The target is a bromodomain of the human bromodomain testis-specific protein, a reader of acetylated histones. Its binding site spans helices and loops, mixing aromatic and aliphatic surfaces with acidic side chains and a lysine. The binder is an antibody Fv.

Target sequence: VKVTEQLRHCSEILKEMLAKKHFSYAWPFYNPVDVNALGLHNYYDVVKNPMDLGTIKEKMDNQEYKDAYKFAADVRLMFMNCYKYNPPDHEVVTMARMLQDVFETHFSKI

Starting Fv sequence: VH: QVQLQESGPGLVKPSQTLSLTCSFSGFSFTDEFIGVGWIRQPSGKGLEWLAHIYGSDRKYYNPSLKSRLTISKDTSKNQVSLKITSVTAADTAVYFCARILALKAYVDSWGQGTLVTVSS VL: DIQMTQSTSSLSASVGDRVTITCRASQSGRYIINWYQQKPGKAVKLLIYWTDDLESGVPSRFSGSGSGTDYTLTISSLQQEDFATYFCQQMRNFRLTFGQGTKLEIK

Computed backbone of the complex, before any changes:
């Protein structure tokens, strides 16, 4: 399968993750974490490389991903950041797991 | 049927602590995604979210006010309380209790509001 | 900090008019915008959720739309009971921000 076809499938996966049917658990990941608004004094001490779906979408639209694995690395980075920063029982971690299940299910078919 | 009822002092003197209680019914406050909190409205002004607390005990505060706010819950009484320290005339407002749903990202139920006036 | 701006604080209109109320986010991004109606002496009421979905029991003359930073609430044919104040709201990182409100008055 050609790299361009795999990246087209990645674009479709991203579109799925942003679709209304996933809003209930996807919305925390739409935009970069706003450290000042959240009062998260230590966020950048824990999370060295922030990532979010909006940034991923922007990179996809600007053709910054060389292959599907570079795309998946950013998606998984976004989830890992959430798991690293938050206690395991935090509401947002539950939401991240739900969204990651959507991602991994679709990505496994590429 | 979800019901939310505010209770407050009516009148508070400047520099004192304002204490509010919301008593609610019609839902279980053990769900990690269901929150109860406070939104206020000064006379002739807009709505300002203050704080809310989820069934998980996770708390969220308006960053511009958070040094003055303390939210807490009493699950056995179905109550959520808010304290605002060092009040001024700017804290005069109608205070609404609200149910805030994390899985919807919106407020689905509001109390009728209670007026609190800060005056000497 | 995200600011939600309703540039019009007061709007005069007549029964039967088509009315559009706007809400603008201060930063680029993807937003879920909700709309609320407030009338004197009545509880605040959710009208539109998730930008364009109509809450149960809300008349079909209300609709929502928008993307990016710009969102609108439209009342297609204004009724007497629609004179009220309307607020947009978003939630980001479990924190809520409301617009300043738009008061819809009888012309």
């Amino acid at each position: 399968v050609k790299v361009t076809e795999q990246l087209r499938h990645c674009s479709e996966i991203l579109k799925e993750m942003l679709a209304k049917k996933h809003f209930s658990y996807a919305w925390p990941f739409y935009n970069p974490v706003d450290v000042n608004a959240l009062g998260l004094h230590n966020y950048y001490d824990v999370v060295k490389n922030p990532m979010d779906l909006g940034t991923i979408k922007e990179k996809m639209d600007n053709q910054e991903y060389k292959d599907a694995y570079k795309f998946a690395a950013d998606v998984r980075l976004m989830f890992m950041n959430c798991y690293k920063y938050n206690p395991p029982d935090h509401e947002v971690v539950t939401m991240a797991r739900m969204l990651q299940d959507v991602f991994e299910t679709h990505f496994s078919k590429i | 049927q979800v019901q939310l009822q505010e209770s407050g002092p009516g009148l508070v003197k400047p520099s004192q602590t304002l204490s509010l209680t919301c008593s609610f019914s019609g839902f279980s406050f053990t769900d990690e995604f269901i929150g109860v909190g406070w939104i206020r409205q000064p006379s002739g002004k807009g709505l300002e979210w203050l704080a809310h607390i989820y069934g998980s005990d996770r708390k969220y505060y308006n960053p511009s006010l958070k040094s003055r706010l303390t939210i807490s819950k009493d699950t056995s009484k179905n109550q959520v309380s808010l304290k605002i320290t060092s009040v001024t005339a700017a804290d005069t407002a109608v205070y609404f209790c609200a149910r805030i749903l994390a899985l919807k990202a919106y407020v689905d139920s509001w109390g009728q509001g209670t007026l609190v006036t800060v005056s000497s | 900090d995200i600011q939600m701006t309703q540039s019009t604080s007061s709007l005069s209109a007549s029964v039967g008019d088509r009315v559009t109320i706007t809400c603008r986010a201060s930063q680029s991004g993807r937003y879920i915008i909700n709309w609320y109606q407030q009338k004197p002496g009545k509880a605040v009421k959710l009208l539109i959720y998730w930008t364009d979905d109509l809450e149960s029991g809300v008349p079909s003359r209300f609709s929502g739309s928008g993307s990016g930073t710009d969102y609108t609430l439209t009342i297609s044919s204004l009724q007497q009971e629609d004179f009220a104040t309307y607020f947009c709201q978003q939630m980001r990182n479990f924190r809520l921000t409301f617009g300043q409100g738009t008061k819809l008055e009888i012309k």

The structures and binding outcomes described here are computational estimates, and none has been measured. Numbering is sequential along each chain, not by an antibody scheme. Binder residues carry the label VH or VL, and unlabelled residues belong to the target.

In the starting complex, CDR-H3, CDR-L1 and CDR-L3 gather around the target's Trp27. CDR-H1 and CDR-H2 face the region around Glu91, while CDR-L2 meets Lys20 and Phe23. Each variant is compared with the parent sequence, the best design up to that point.

## Variant 1: VH Tyr54Leu and VL Arg30Ile

Combining VH Tyr54Leu in CDR-H2 with VL Arg30Ile in CDR-L1 leaves predicted affinity about the same, and the parent sequence stays. The leucine rests against Glu91, which the tyrosine only grazes. The isoleucine gives up the arginine's hydrogen bond to the Leu18 backbone, but keeps contact with Leu18 and Tyr30 and reaches Gly54. Added packing may offset the lost bond, although the two mutations cannot be separated here.

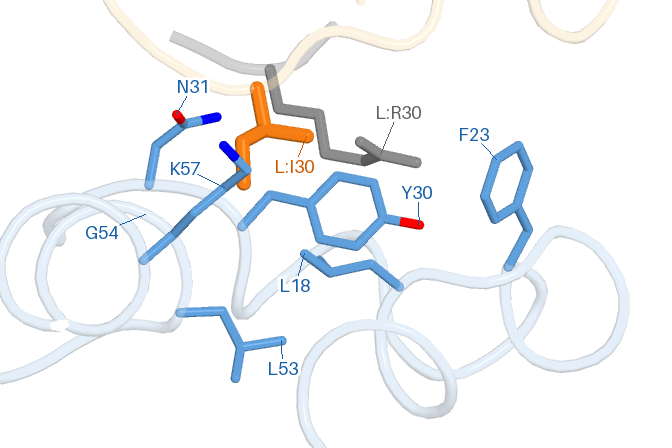
VL Arg30Ile, with the old side chain gray, the new one orange, and target residues including Leu18, Tyr30 and Gly54 blue. Only one of the repeated predictions is pictured each time, with dashes for its possible hydrogen bonds; the text goes by what most predictions agree on, which may be fewer bonds.

## Variant 2: VH Leu103Gln and VL Ile32Tyr

VH Leu103Gln in CDR-H3, together with VL Ile32Tyr in CDR-L1, is predicted to diminish binding. The glutamine stays against Ser24, but the backbone hydrogen bond to that residue disappears. The tyrosine retains Phe23 and Tyr30 as neighbours while trading Trp27 for Lys20. Either change could loosen the fit around the aromatic patch, and neither is kept.

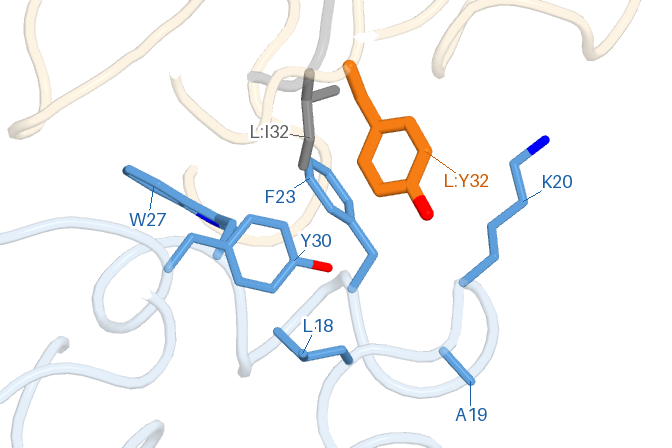
VL Ile32Tyr beside the target's Lys20, Phe23, Trp27 and Tyr30.

## Variant 3: VH Ser56His and VH Ala105Met

With VH Ser56His in CDR-H2 and VH Ala105Met in CDR-H3, predicted affinity falls. The serine hydroxyl forms a hydrogen bond to Glu91, whereas the bulkier histidine merely brushes Asp89. The methionine touches Trp27, as the alanine does, and finds no new partner. An uncompensated polar loss is plausible, but either mutation may be responsible.

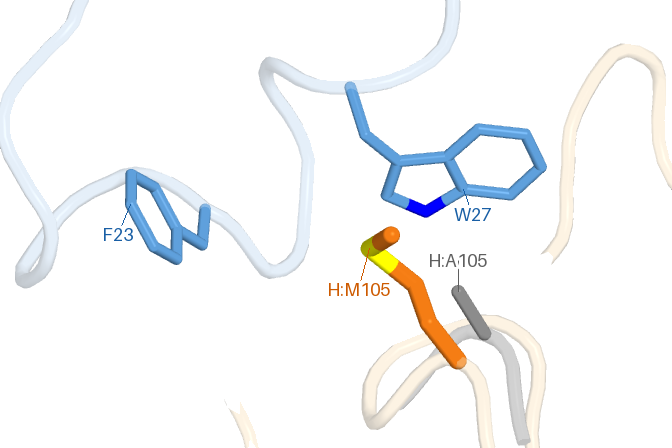
VH Ala105Met near the target's Phe23 and Trp27.

## Variant 4: VL Asp53Glu

VL Asp53Glu in CDR-L2 is expected to have little effect on affinity. Both carboxylates form a salt bridge with Lys20, whose flexible side chain can probably accommodate a partner one methylene longer. The parent sequence keeps its aspartate.

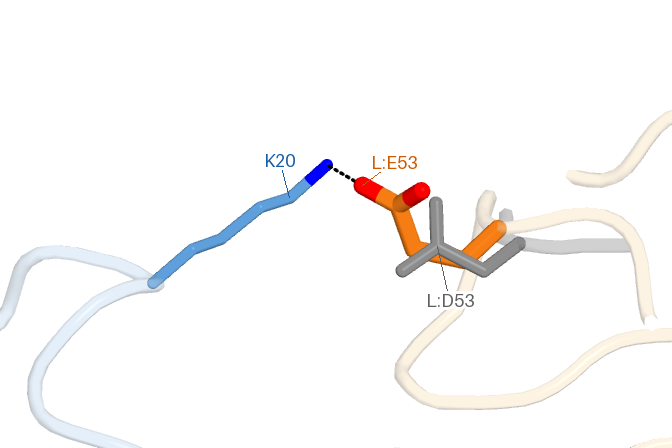
VL Asp53Glu opposite the target's Lys20.

## Variant 5: VH Ala105Tyr

Predicted affinity holds steady with VH Ala105Tyr, and the mutation is not adopted. The aromatic ring lies against Trp27, already the alanine's partner. Elsewhere, hydrogen bonds from VH Ser56 to Glu91 and from the VH Leu103 backbone to Ser24 are lost, perhaps cancelling any benefit of the larger surface.

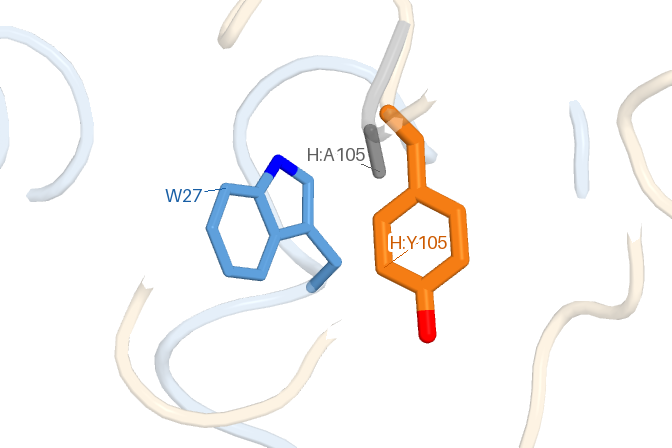
VH Ala105Tyr next to the target's Trp27.

## Variant 6: VH Ala105Ser and VL Arg92Ser

Pairing VH Ala105Ser with VL Arg92Ser in CDR-L3 is predicted to leave binding essentially unchanged. The VH serine preserves the contact with Trp27. The VL serine loses the arginine's contact with Asn31 and only skims Trp27, which suggests that the long basic side chain is dispensable in this setting. The parent sequence stands.

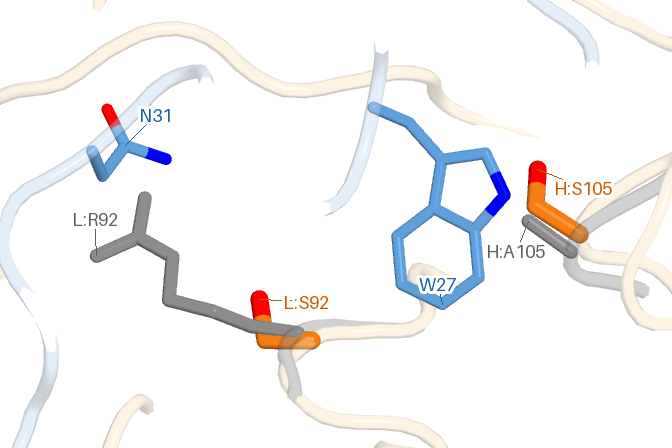
VL Arg92Ser and VH Ala105Ser with the target's Trp27 and Asn31.

## Variant 7: VH Ala105Pro

VH Ala105Pro is predicted to destabilize the complex. Proline still meets Trp27, but the VH Leu103 backbone bond to Ser24, the VH Arg58 salt bridge to Glu91 and the VL Phe94 contact with Met95 all disappear. The neutral tyrosine and serine variants also lose the Ser24 bond, so that loss alone is an unlikely cause. Proline's constrained backbone may alter how CDR-H3 seats the Fv.

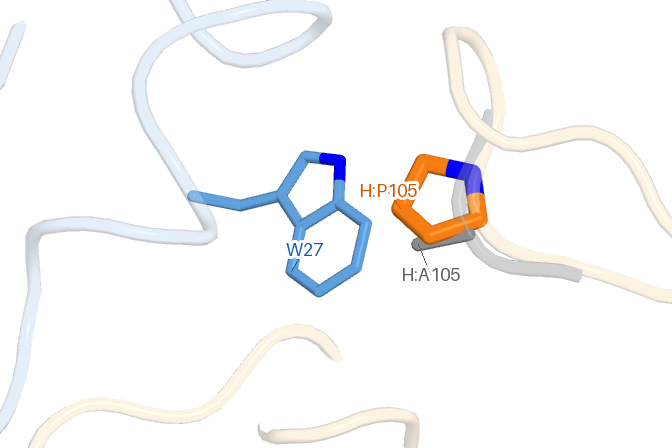
VH Ala105Pro alongside the target's Trp27.

## Variant 8: VH Glu32Met

VH Glu32Met in CDR-H1 is expected to enhance affinity, and it enters the parent sequence. The glutamate hovers near Asp89, Glu91 and Thr94 with little contact, bringing negative charge to an acidic surface. Methionine settles against Glu91 and Thr94. Relief of repulsion and closer packing probably outweigh the loss of the VH Ser56 hydrogen bond to Glu91.

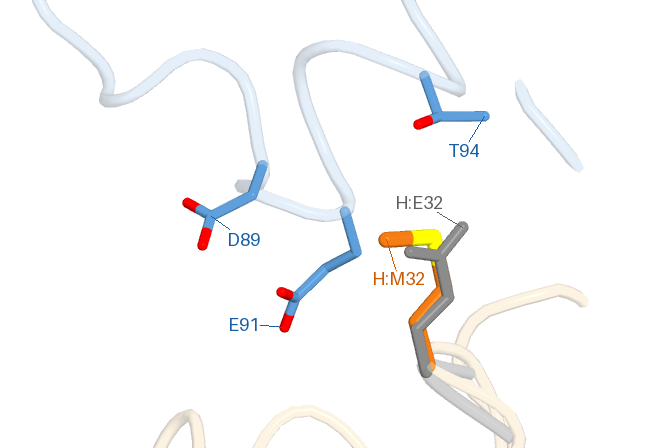
VH Glu32Met facing the target's Asp89, Glu91 and Thr94.

## Variant 9: VH Met32Arg

Predicted affinity decreases with VH Met32Arg, so methionine stays. Arginine keeps the contacts with Glu91 and Thr94 and adds hydrogen bonds to Thr94 and the Asp89 backbone. However, Glu91 loses its salt bridge with VH Arg58 and a hydrogen bond with VH Tyr60. The new bonds may not repay the cost of desolvating a charge and rearranging the polar network.

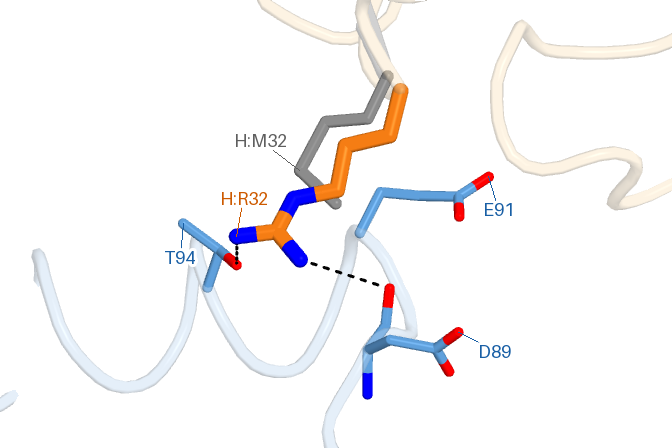
VH Met32Arg with the target's Asp89, Glu91 and Thr94.

## Variant 10: VH Ala105Ile and VL Arg30Ile

Together, VH Ala105Ile and VL Arg30Ile are predicted to boost binding slightly, and both are carried forward. The VH isoleucine spans Phe23 and Trp27, where alanine reaches only Trp27. The VL isoleucine forgoes the hydrogen bond to Leu18 but still lies against Leu18 and Tyr30, with its backbone bonded to Asn31. Better nonpolar coverage of the aromatic patch could explain the small gain, though neither mutation is tested alone.

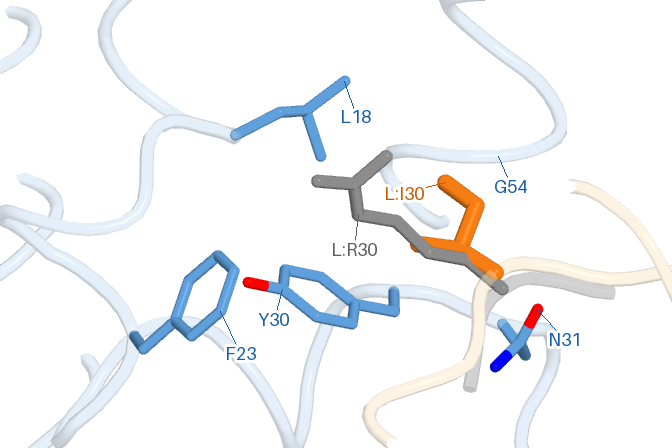
VL Arg30Ile among the target's Leu18, Phe23, Tyr30 and Asn31.

## Variant 11: VL Met91Ile

VL Met91Ile in CDR-L3 is expected to reduce affinity slightly. Both side chains contact Trp27, so the local contacts offer no clear explanation. The branched isoleucine may fit less easily than flexible methionine and shift its surroundings: VH Arg58 loses its salt bridge to Glu91, and VL Arg95 leaves Leu38.

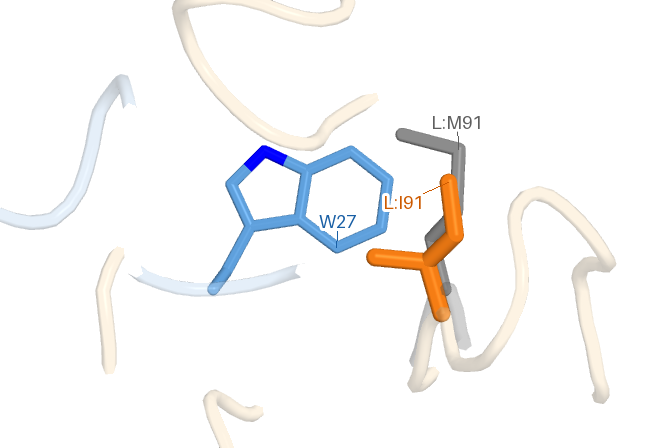
VL Met91Ile beside the target's Trp27.

## Variant 12: VH Ala102Tyr

With VH Ala102Tyr in CDR-H3, predicted affinity falls sharply. The backbone hydrogen bond to Trp27 survives, and the ring adds contacts with Trp27, Glu91 and Met95. Meanwhile VH Phe33 loses Thr94 and Met95, and VH Arg58 loses its salt bridge to Asp89. The large, rigid ring appears to win its contacts by crowding out existing ones.

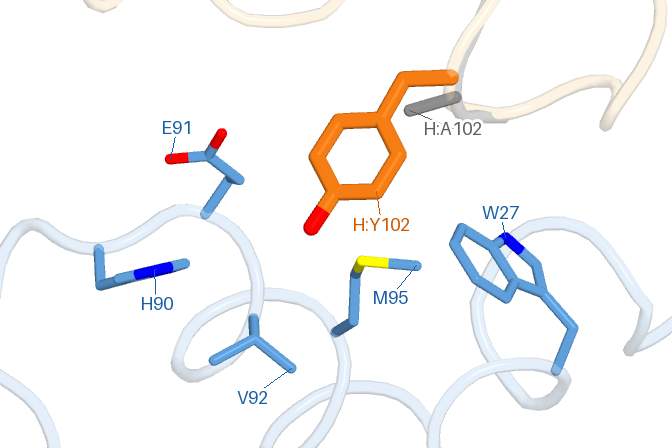
VH Ala102Tyr amid the target's Trp27, Glu91, Val92 and Met95.

## Variant 13: VL Gly29Ser

VL Gly29Ser in CDR-L1 is predicted to diminish binding. Serine forms a hydrogen bond to Asn31, which glycine scarcely reaches. Yet VL Phe94 parts from Val92, VL Arg95 parts from Leu38, and the VH Arg58 salt bridge to Glu91 breaks. Glycine may permit a loop shape that is worth more than the added bond.

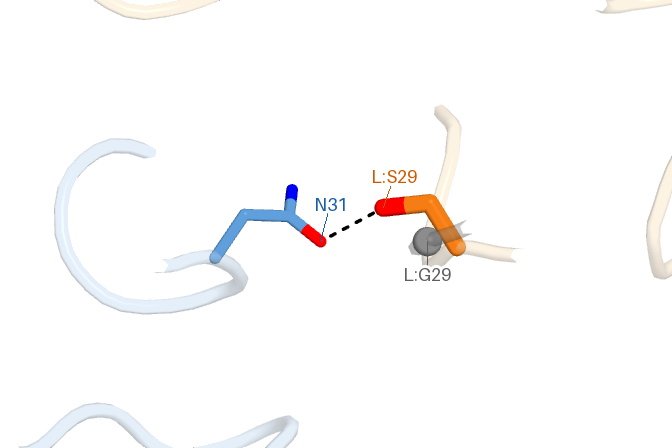
VL Gly29Ser near the target's Asn31.

## Variant 14: VL Asn93Asp

VL Asn93Asp in CDR-L3 is predicted to stabilize the complex and joins the parent sequence. Aspartate keeps the contact with Leu38 and accepts a hydrogen bond from the backbone of Asp34, in a target loop. VL Arg95 leaves Leu38 and forms a salt bridge with Asp34. These interactions apparently outweigh the repulsion expected from having both VL Asp93 and VL Asp1 close to that acidic residue.

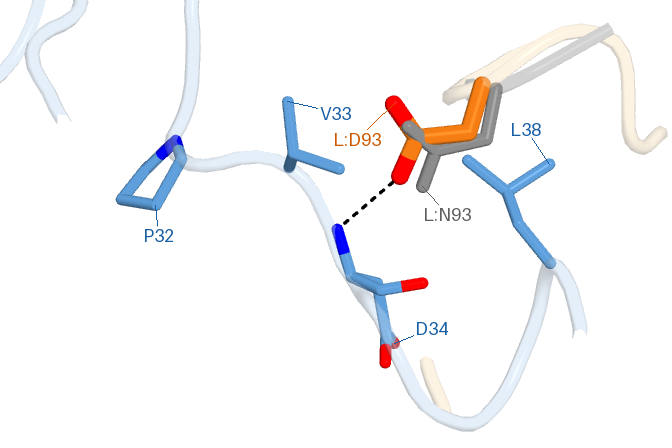
VL Asn93Asp along the target's Pro32, Val33, Asp34 and Leu38.

## Variant 15: VH Phe33Asn and VL Asp93Ile

The combination of VH Phe33Asn in CDR-H1 and VL Asp93Ile is expected to reduce affinity greatly. Phenylalanine covers Glu91, Thr94 and Met95 on a target helix, whereas the small, polar asparagine hardly reaches Glu91. The isoleucine touches Pro28 and Leu38 but lacks the bond to Asp34. Uncovering the helix is a likely cost, although the pairing leaves each mutation's share unknown.

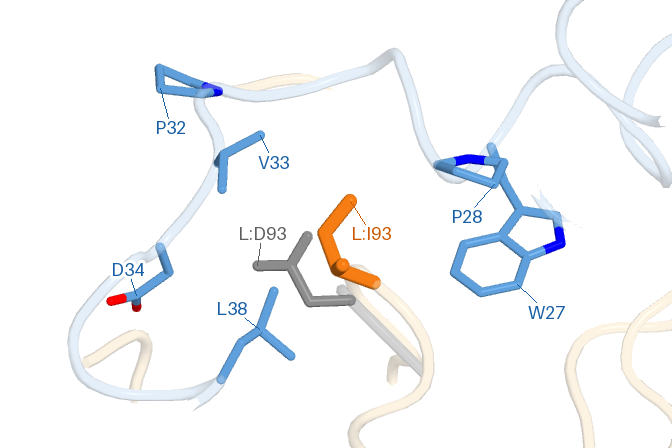
VL Asp93Ile with the target's Pro28, Asp34 and Leu38.

## Variant 16: VH Ala102Leu

VH Ala102Leu makes little difference to predicted affinity, and alanine is retained. Like tyrosine, leucine keeps the backbone bond to Trp27 and adds contacts with Trp27, Glu91 and Met95. Here, however, VH Phe33 loses only Thr94, and the VH Arg58 salt bridge to Asp89 survives. The space seems to tolerate moderate bulk without rewarding it.

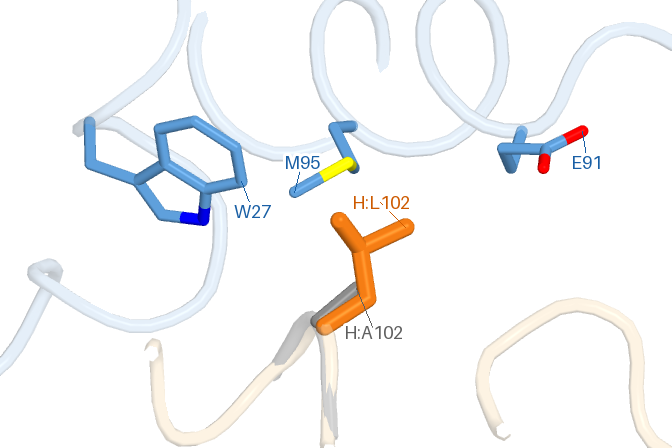
VH Ala102Leu among the target's Trp27, Glu91 and Met95.

## Variant 17: VH Tyr54Leu

When VH Tyr54Leu is made alone, predicted affinity decreases steeply. Leucine again lies closer against Glu91 than tyrosine does, while across the interface VL Trp50 and VL Asp53 lose packing with Lys20. These changes do not readily explain so large a drop. The same mutation is tolerated in variant 1, so its effect appears to depend on the surrounding sequence.

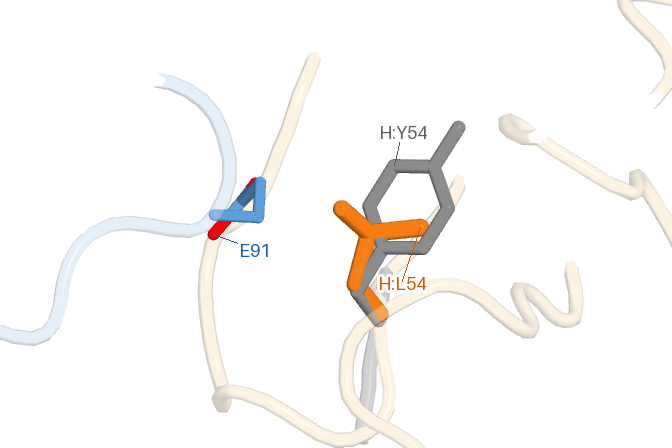
VH Tyr54Leu next to the target's Glu91.

## Variant 18: VL Asp93Met

VL Asp93Met is predicted to leave the complex about as stable as before, so aspartate remains. Methionine gives up the hydrogen bond to the Asp34 backbone, but it also removes a like-charge pairing and lies against Val33 and Leu38. Polar bonding and nonpolar packing seem to be comparable ways of engaging this loop.

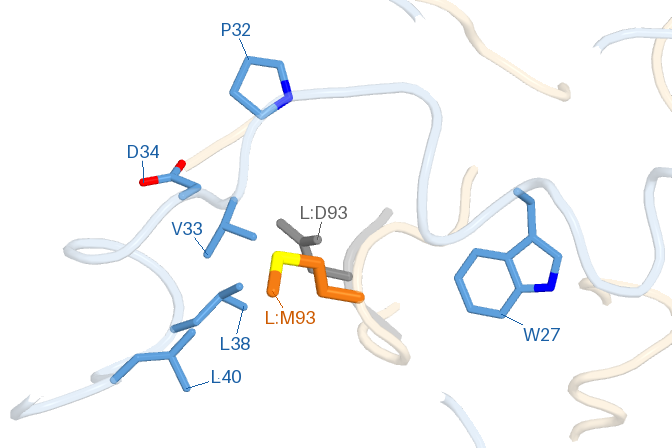
VL Asp93Met beside the target's Val33, Asp34 and Leu38.

## The final design

The best design overall is variant 14, which carries VH Glu32Met, VH Ala105Ile, VL Arg30Ile and VL Asn93Asp. Its predicted affinity is far higher than that of the starting Fv, and its interface is modelled with confidence.

Final Fv sequence: VH: QVQLQESGPGLVKPSQTLSLTCSFSGFSFTDMFIGVGWIRQPSGKGLEWLAHIYGSDRKYYNPSLKSRLTISKDTSKNQVSLKITSVTAADTAVYFCARILALKIYVDSWGQGTLVTVSS VL: DIQMTQSTSSLSASVGDRVTITCRASQSGIYIINWYQQKPGKAVKLLIYWTDDLESGVPSRFSGSGSGTDYTLTISSLQQEDFATYFCQQMRDFRLTFGQGTKLEIK

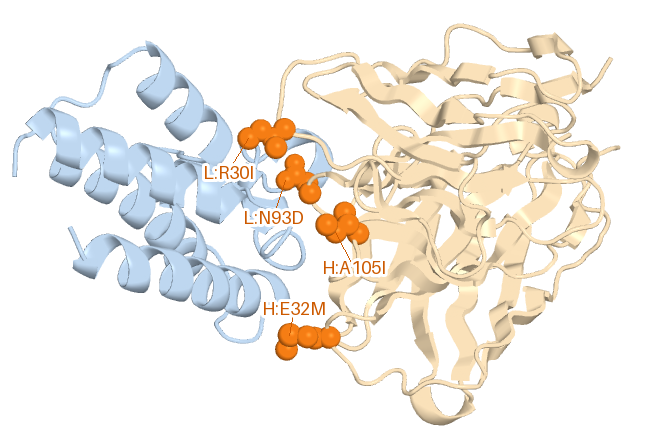
The whole final complex, with the target pale blue, the binder pale orange and side chains that differ from the start shown as orange spheres.

## What the target wants

The predictions favor nonpolar side chains over the aromatic patch of Phe23, Trp27 and Tyr30. VH Ile105, VL Ile30, VL Ile32, VL Met91 and VL Phe94 supply them, while the CDR-H3 backbone bonds to Ser24 and Trp27. Nearby, Lys20 is met by VL Trp50 and the carboxylates of VL Asp52 and VL Asp53, the last replaceable by glutamate.

Around Glu91, they favor uncharged methionine at VH 32 over either glutamate or arginine, and they support keeping the aromatic rings at VH 33 and VH 54. VH Ser56 and VH Arg58 provide polar partners for Glu91 and Asp89. Along the loop from Val33 to Leu38, VL 93 can be aspartate or methionine, with VL Arg95 countering the charge of Asp34.

The predictions disfavor tyrosine at VH 102, proline at VH 105, serine in place of VL Gly29 and, mildly, isoleucine at VL 91. On this surface, an added hydrogen bond or a larger side chain often comes at the expense of contacts elsewhere, so each mutation is best judged across the whole interface.